# Minibinder edits against an ArnR1-like winged helix-turn-helix domain

The target, an ArnR1-like winged helix-turn-helix domain-containing protein from Nitrosopumilaceae, had this sequence: MDSNSFDSVDYLILASITQGVTKYTSIFKNCKKTNAAKFRDHVNKLEDVNLITIDKSDNWFTRNTNPSIILKDEGKRFVKEHSTKINQEWELFKVKNG

The starting design was a 91-residue minibinder: SLEDLAAKKAVKDLKKKLKSSEKYLKKNVDKLDLFQVEDVIVENAALTDDLAEKHPQAAKEFYALYQEFLKFAKGIGKEVMKIQAERAANN

Predicted complex (target, then binder):
Amino acid sequence: MDSNSFDSVDYLILASITQGVTKYTSIFKNCKKTNAAKFRDHVNKLEDVNLITIDKSDNWFTRNTNPSIILKDEGKRFVKEHSTKINQEWELFKVKNG
Amino acid sequence: SLEDLAAKKAVKDLKKKLKSSEKYLKKNVDKLDLFQVEDVIVENAALTDDLAEKHPQAAKEFYALYQEFLKFAKGIGKEVMKIQAERAANN
Repeated sequence: MDSNSFDSVDYLILASITQGVTKYTSIFKNCKKTNAAKFRDHVNKLEDVNLITIDKSDNWFTRNTNPSIILKDEGKRFVKEHSTKINQEWELFKVKNG
Repeated sequence: SLEDLAAKKAVKDLKKKLKSSEKYLKKNVDKLDLFQVEDVIVENAALTDDLAEKHPQAAKEFYALYQEFLKFAKGIGKEVMKIQAERAANN
């Protein structure tokens, strides 16, 4: 799968999950150059292409406004195939936020 | 101290943001969907976490105010649902 349709926000989302940061708001906090609506668009795109799933679609009614984001099998494969890019985005995030 | 002044400014800015978010939600309750309410909650949660990282003592004092905001925002979500249900029943 070509990576040219994904941007740095997409890779930082996947990198965060790989590092064990799986809660929605925690991942959003890492993505400092976006807002909540744009972040939601990125999460939806990654779900639409079958890389991730969101634990609950209607979870804020159940008092869980911070769902977990889970890598699907295709997402795990994508992360392995693009590990250099994903690791680069994580290291860049750490330098800028260190 | 300079640290105390920075902490007070950060709390003041975040209180202003919370109040602005509450006004936005209240003014637009008839136009919002639940995702938009969630977006407002997510933004303020992230700002509150940032306050806690930078000024942990000030964040302890702020936390009760954030919890009041969260309760208000969830109430707006319930009202959004009620409005949508009423519109569906009338159509």

The target site included helical residues (Tyr24, Thr25, Phe28, Lys29, Ala36, Ala37, Arg40) and loop residues, among them Trp60 and Phe61. The binder lay across it mainly with helix 2, while Met81 of helix 3 touched the target's Phe61.

All structures and binding outcomes here were predicted by computer, not measured. Each mutant was made from, and compared with, the best design up to that point, called the incumbent. Edits always refer to binder positions.

## 1. D39N

D39N, in helix 2, was predicted to bind worse. Asp39 had rested against the target's Ala36 and formed a salt bridge with its Arg40, whereas the mutant could not be placed reliably on the target. Asparagine is nearly the same size but neutral, which suggested that the charge mattered.

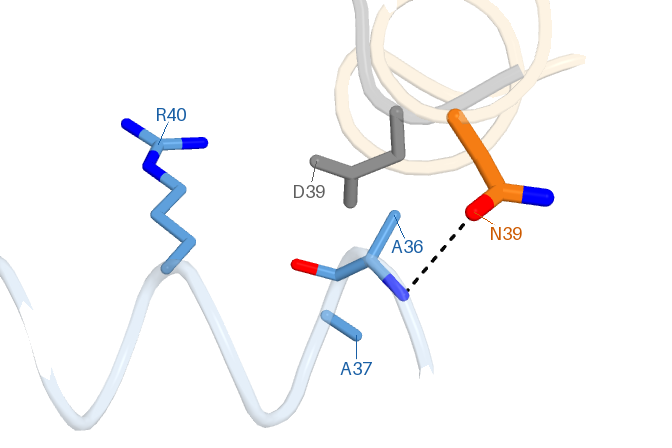
D39N near the target's Ala36, Ala37 and Arg40, with the old side chain gray, the new one orange and target residues blue. Only one of the repeated predictions is pictured each time, with dashes for its possible hydrogen bonds; the text follows the consensus of the predictions, so the two can differ.

## 2. V42S

Predicted affinity decreased with V42S. Val42, in the middle of helix 2, had nestled among the target's Tyr24, Thr25, Phe28 and Ala36. The mutant's binding mode was uncertain, but a small polar serine would probably leave this largely hydrophobic patch underfilled.

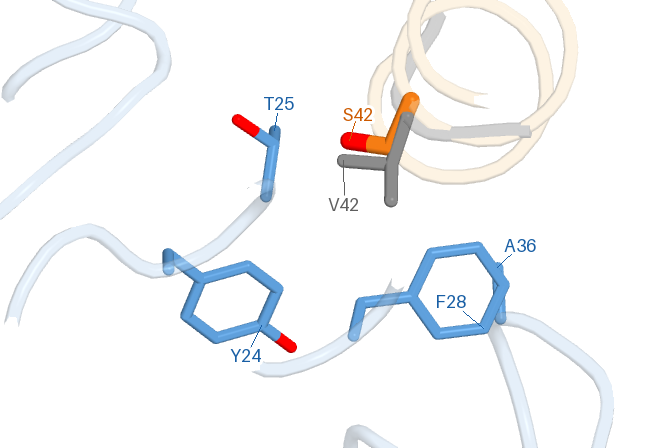
V42S laid onto the earlier design's pose, with the target's Tyr24, Thr25, Phe28 and Ala36.

## 3. E43M

E43M was computed to be unfavorable. Glu43, in helix 2, had touched the target's Ala36 and hydrogen-bonded to its backbone. No dependable pose emerged with methionine, which has similar reach but is a poor hydrogen-bond acceptor. The polar tip was probably what suited this spot.

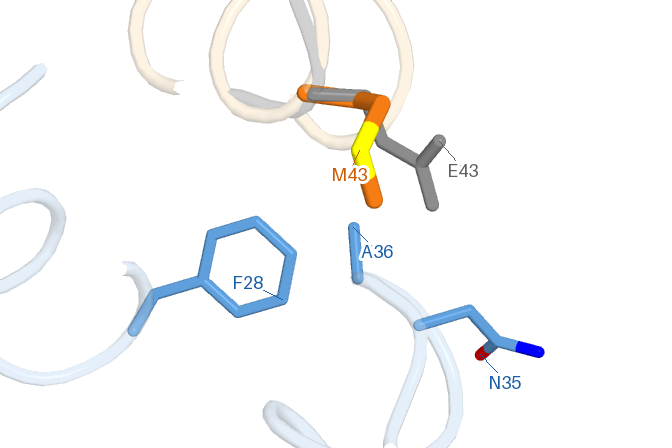
E43M laid onto the earlier design's pose, with the target's Phe28, Asn35 and Ala36.

## 4. K78D

K78D, in helix 3, was predicted to improve binding and became the incumbent. Lys78 had made no consistent contact, and Asp78 only grazed the target's Trp60. Elsewhere, the binder's Glu43 gained contact with the target's Phe28. These small changes explained little, though swapping a positive charge for a negative one may have suited a site rich in lysine and arginine.

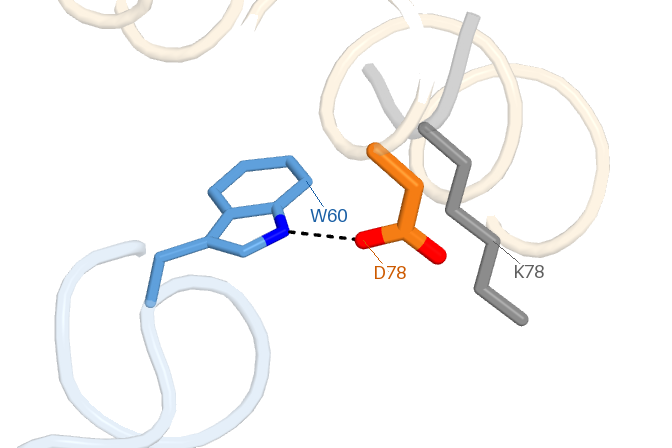
K78D beside the target's Trp60.

## 5. D49E and Y66L

Together, D49E and Y66L increased predicted affinity, and both were carried forward. In helix 2, Asp49 had only brushed the target's Lys29, while the longer Glu49 lay against it and hydrogen-bonded to the target's Ser26. Position 66, in helix 3, had no lasting contact as either tyrosine or leucine. Extra reach at 49 was a plausible explanation, but the pair did not isolate either edit.

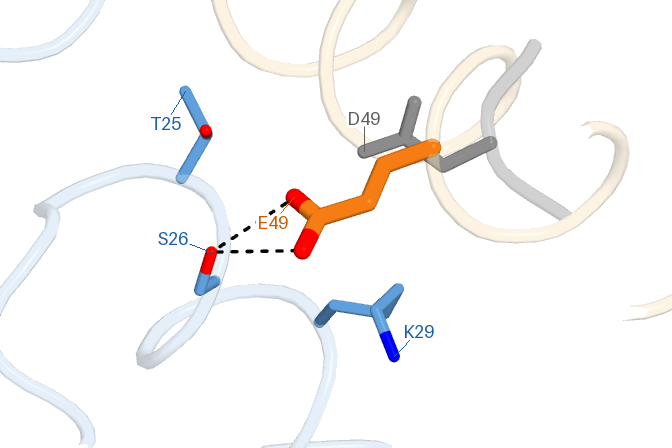
D49E with the target's Thr25, Ser26 and Lys29.

## 6. E53Q

The E53Q mutant was predicted to bind worse than the incumbent. Glu53, in helix 2, had formed a salt bridge with the target's Lys29, and Gln53 offered a neutral hydrogen bond instead. New contacts from the binder's Ile41 to the target's Phe61, and from its Asp50 to Lys29, apparently did not make up for the lost charge.

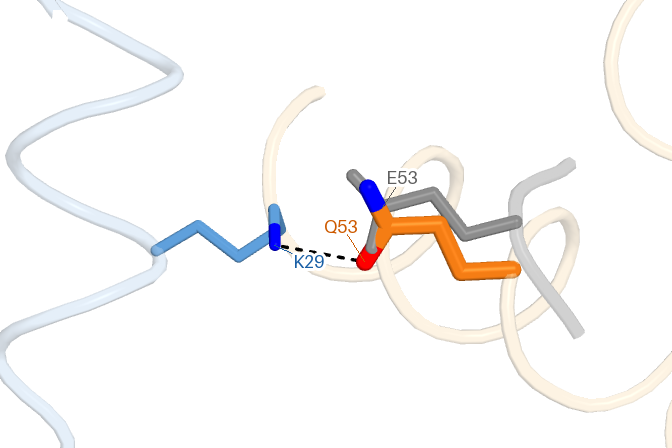
E53Q beside the target's Lys29.

## 7. E53V

E53V was predicted to impair binding severely. The salt bridge to the target's Lys29 disappeared, and the short, nonpolar Val53 made no persistent contact. Glutamate, glutamine and valine thus followed an order consistent with their chemistry: a charged partner for the lysine fared best, a neutral polar one next, and no partner worst.

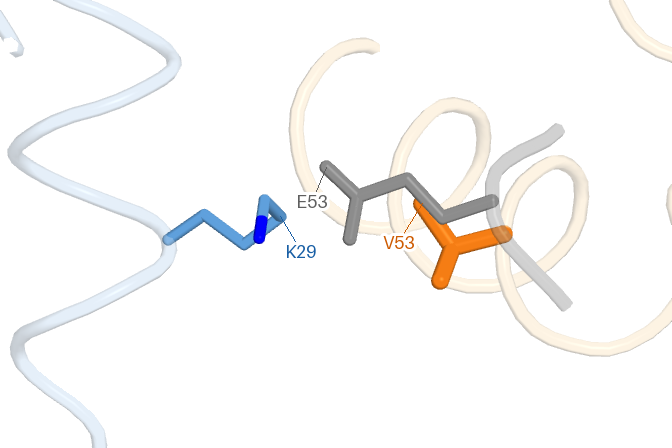
E53V beside the target's Lys29.

## 8. D39S and E43Q

Predicted affinity fell sharply when D39S was combined with E43Q. In the incumbent, Asp39 touched the target's Ala36 and Ala37 and paired with Arg40, while Glu43 lay against Phe28 and Ala36 and bonded to the latter's backbone. The mutant had no well-defined placement. Losing both carboxylates was a likely cause, although their shares could not be separated.

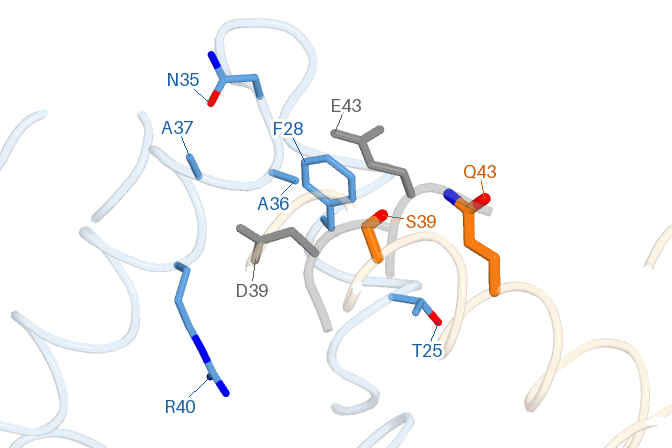
D39S and E43Q with the target's Thr25, Phe28, Asn35, Ala36, Ala37 and Arg40.

## 9. E49D and E53L

The combination of E49D and E53L was computed to be highly unfavorable. Glu49 had engaged the target's Ser26 and Lys29, and Glu53 had supplied the salt bridge to Lys29. The mutant's position on the target was unresolved. Leucine cannot pair with a lysine's charge, echoing the valine result, but shortening residue 49 may also have contributed.

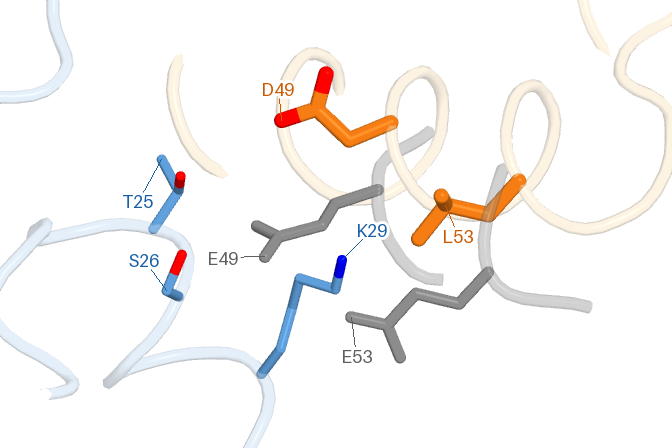
E49D and E53L with the target's Thr25, Ser26 and Lys29.

## 10. L34F and M81W

With L34F and M81W, the binder was predicted to bind much worse. Leu34 in helix 2 and Met81 in helix 3 had both leaned on the target's Trp60, and the mutant yielded no trustworthy pose. Larger, stiffer aromatic side chains may have crowded the tryptophan, though either edit alone could have been responsible.

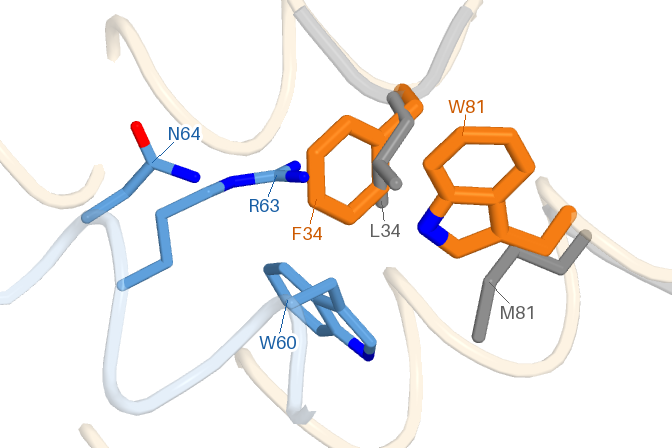
L34F and M81W laid onto the earlier design's pose, with the target's Trp60, Arg63 and Asn64.

## 11. E49L

E49L left predicted affinity about the same, so the incumbent stayed. Leu49 kept the contact with the target's Lys29 but gave up the hydrogen bond to Ser26, and the binder's Glu38 lost touch with the target's Trp60. Position 49 therefore seemed to need neither a charge nor that bond, perhaps because lying along the lysine's hydrocarbon stem was enough.

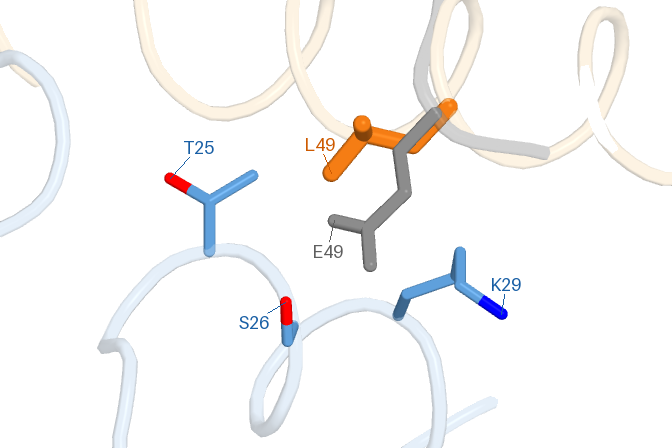
E49L with the target's Thr25, Ser26 and Lys29.

## 12. E43K

A large decrease in predicted affinity followed E43K. Glu43 had fitted against the target's Phe28 and Ala36, hydrogen-bonding to the Ala36 backbone, and the mutant could not be positioned with confidence. Lysine cannot accept a hydrogen bond and brings positive charge to an already basic site. As with methionine, a long side chain alone appeared insufficient.

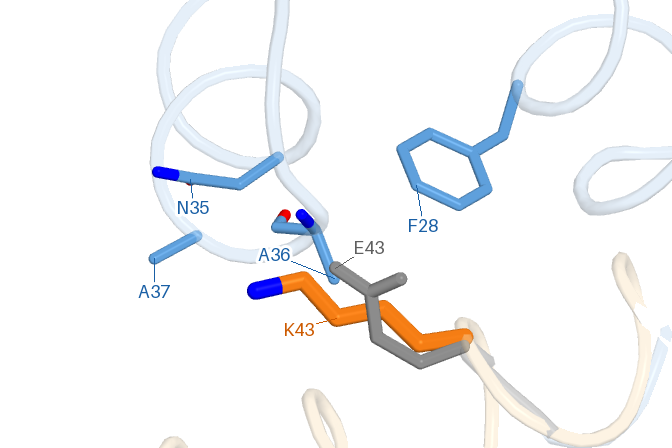
E43K laid onto the earlier design's pose, with the target's Phe28, Asn35, Ala36 and Ala37.

## 13. V42I

V42I was predicted to impair binding substantially. Ile42 touched the same target residues as Val42 had: Tyr24, Phe28 and Ala36. Farther along the helix, the binder's Asp50 gained a salt bridge to the target's Lys29, and Glu49 lost its bond to Ser26. These contacts did not account for so large a drop. Taken with the serine result, it suggested a snug hydrophobic pocket with little room for an extra carbon.

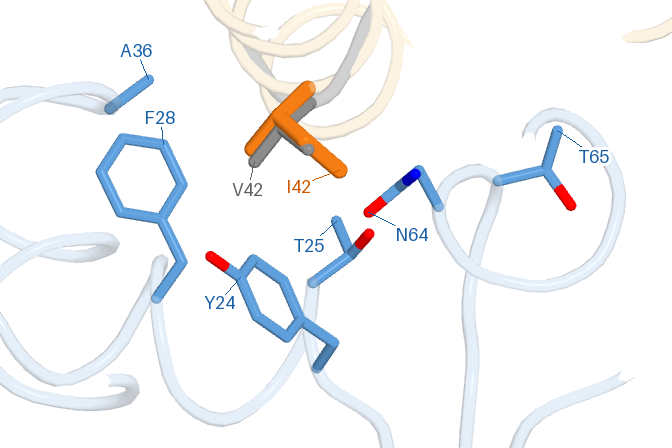
V42I among the target's Tyr24, Thr25, Phe28, Ala36, Asn64 and Thr65.

## 14. L70I and K74N

L70I and K74N, both in helix 3, were computed to be roughly neutral as a pair and were not kept. Leu70 had touched the target's Phe61, whereas Ile70 met Trp60 and Asn64. Lys74 had reached both Trp60 and Phe61, while the shorter Asn74 retained only Phe61. This edge of the interface seemed to tolerate rearrangement, although opposing effects could have cancelled.

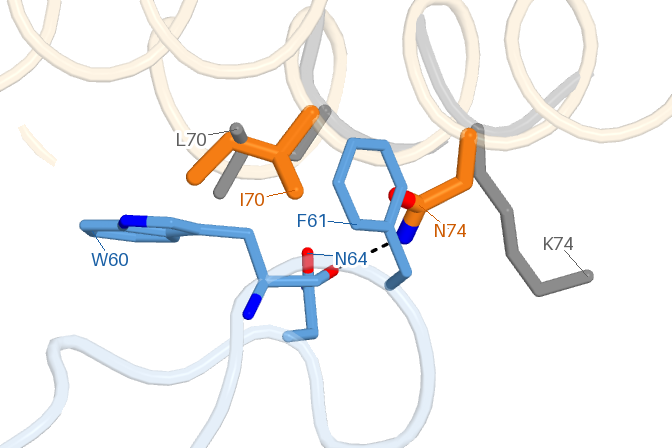
L70I and K74N with the target's Trp60, Phe61 and Asn64.

## 15. D39Y

The D39Y mutant was predicted to bind far worse. Asp39 had sat close against the target's Ala36 and Ala37 while pairing with Arg40, and no convincing pose was found with tyrosine. Like asparagine, tyrosine removed the negative charge, and its ring may also have been too bulky for the space beside the alanines.

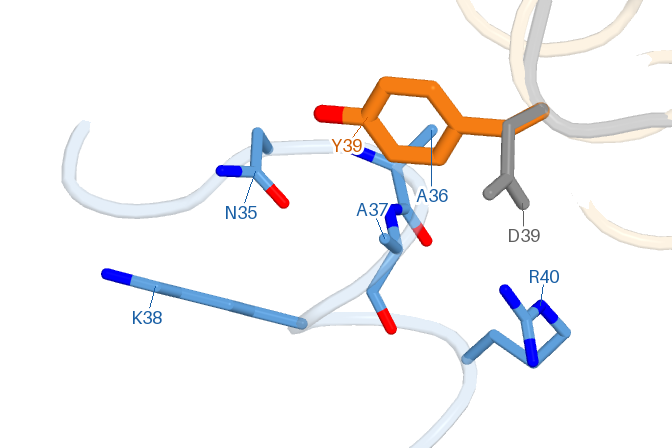
D39Y laid onto the earlier design's pose, with the target's Asn35, Ala36, Ala37, Lys38 and Arg40.

## 16. E49W

E49W was computed to be favorable and gave a new incumbent. Trp49 dropped the hydrogen bond to the target's Ser26 but lay against both Thr25 and Lys29. The binder's neighboring Asp50 also gained contact and a salt bridge with Lys29. Since leucine had only matched glutamate, the benefit may have come from the broad indole ring covering more surface, possibly helped by the new charge pair.

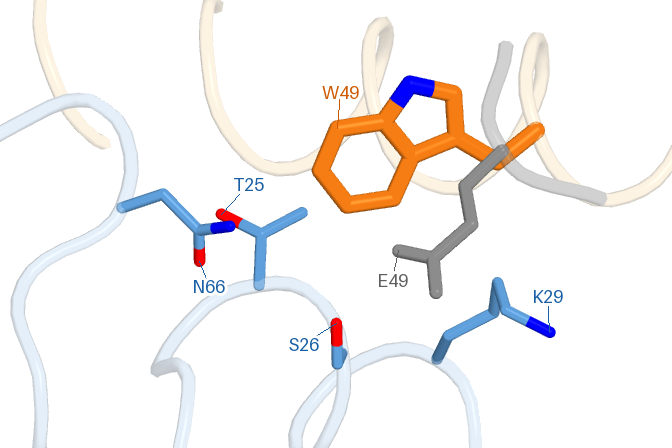
E49W with the target's Thr25, Ser26, Lys29 and Asn66.

## 17. L66Y

Predicted affinity increased with L66Y, which restored the starting residue and was kept. Neither side chain had a stable contact with the target, so any effect was presumably indirect, perhaps through the packing of helix 3. The binder's Glu38 traded its hydrogen bond and contact with the target's Asn64 for contacts with Arg63 and Thr65, and Trp49 lost touch with Thr25. The result hinted that mutant 5 had owed its gain to D49E, although the background now differed.

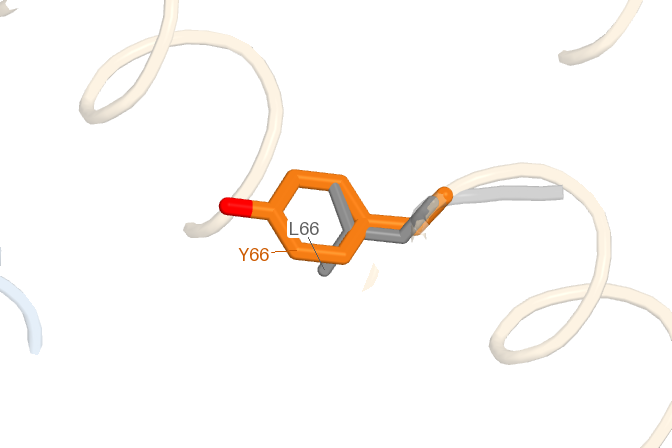
L66Y, with no target residue close enough to be drawn.

## 18. L34E

L34E was computed to be strongly unfavorable. Leu34, in helix 2, had rested on the target's Trp60, and the mutant lacked a reliable binding mode. A carboxylate is a poor substitute for leucine against an aromatic face, so added negative charge apparently did not help everywhere on this site.

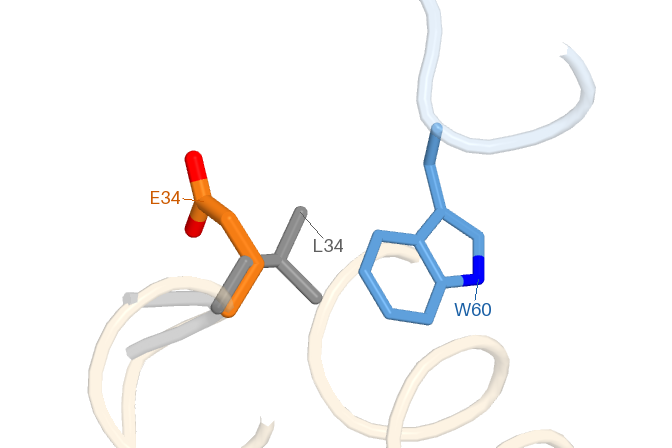
L34E laid onto the earlier design's pose, with the target's Trp60.

## The final design

The best design overall was mutant 17: SLEDLAAKKAVKDLKKKLKSSEKYLKKNVDKLDLFQVEDVIVENAALTWDLAEKHPQAAKEFYALYQEFLKFAKGIGDEVMKIQAERAANN

It differed from the start only by D49W and K78D, yet was predicted to bind far better, with a confidently modelled interface. In that model, Asp78 hydrogen-bonded to the target's Trp60 and touched Phe61. The binder's Glu38 formed salt bridges with the target's Lys56 and Arg63, and its Asp50 did so with Lys29 and Lys32.

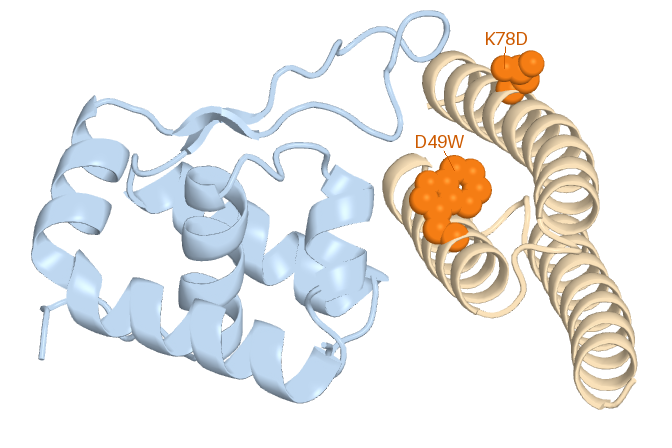
The whole final complex, with the target pale blue, the binder pale orange and side chains that differ from the start as orange spheres.

## What the predictions favored for this target

The predictions favored a helix with a compact hydrophobic center flanked by well-placed acids. Binder position 42 did best as valine, against the target's Tyr24, Phe28 and Ala36. Around it, the favored residues were Asp39 for the target's Arg40, Glu43 for the Ala36 backbone and Glu53 for Lys29. The binder's Glu38 and Asp50 added further charge pairs, but were never edited.

Beside the target's Lys29, position 49 accepted varied chemistry and did best as tryptophan. Near the target's Trp60 and Phe61, the predictions supported keeping leucine at 34 and methionine at 81, though the latter was changed only in a pair. Aspartate was preferred to lysine at 78, and tyrosine to leucine at 66, away from the interface.

The changes to avoid, on these predictions, were removing the negative charge at 39, 43 or 53, replacing Val42 with a smaller polar or a larger side chain, putting an acid at 34, and enlarging 34 and 81 together.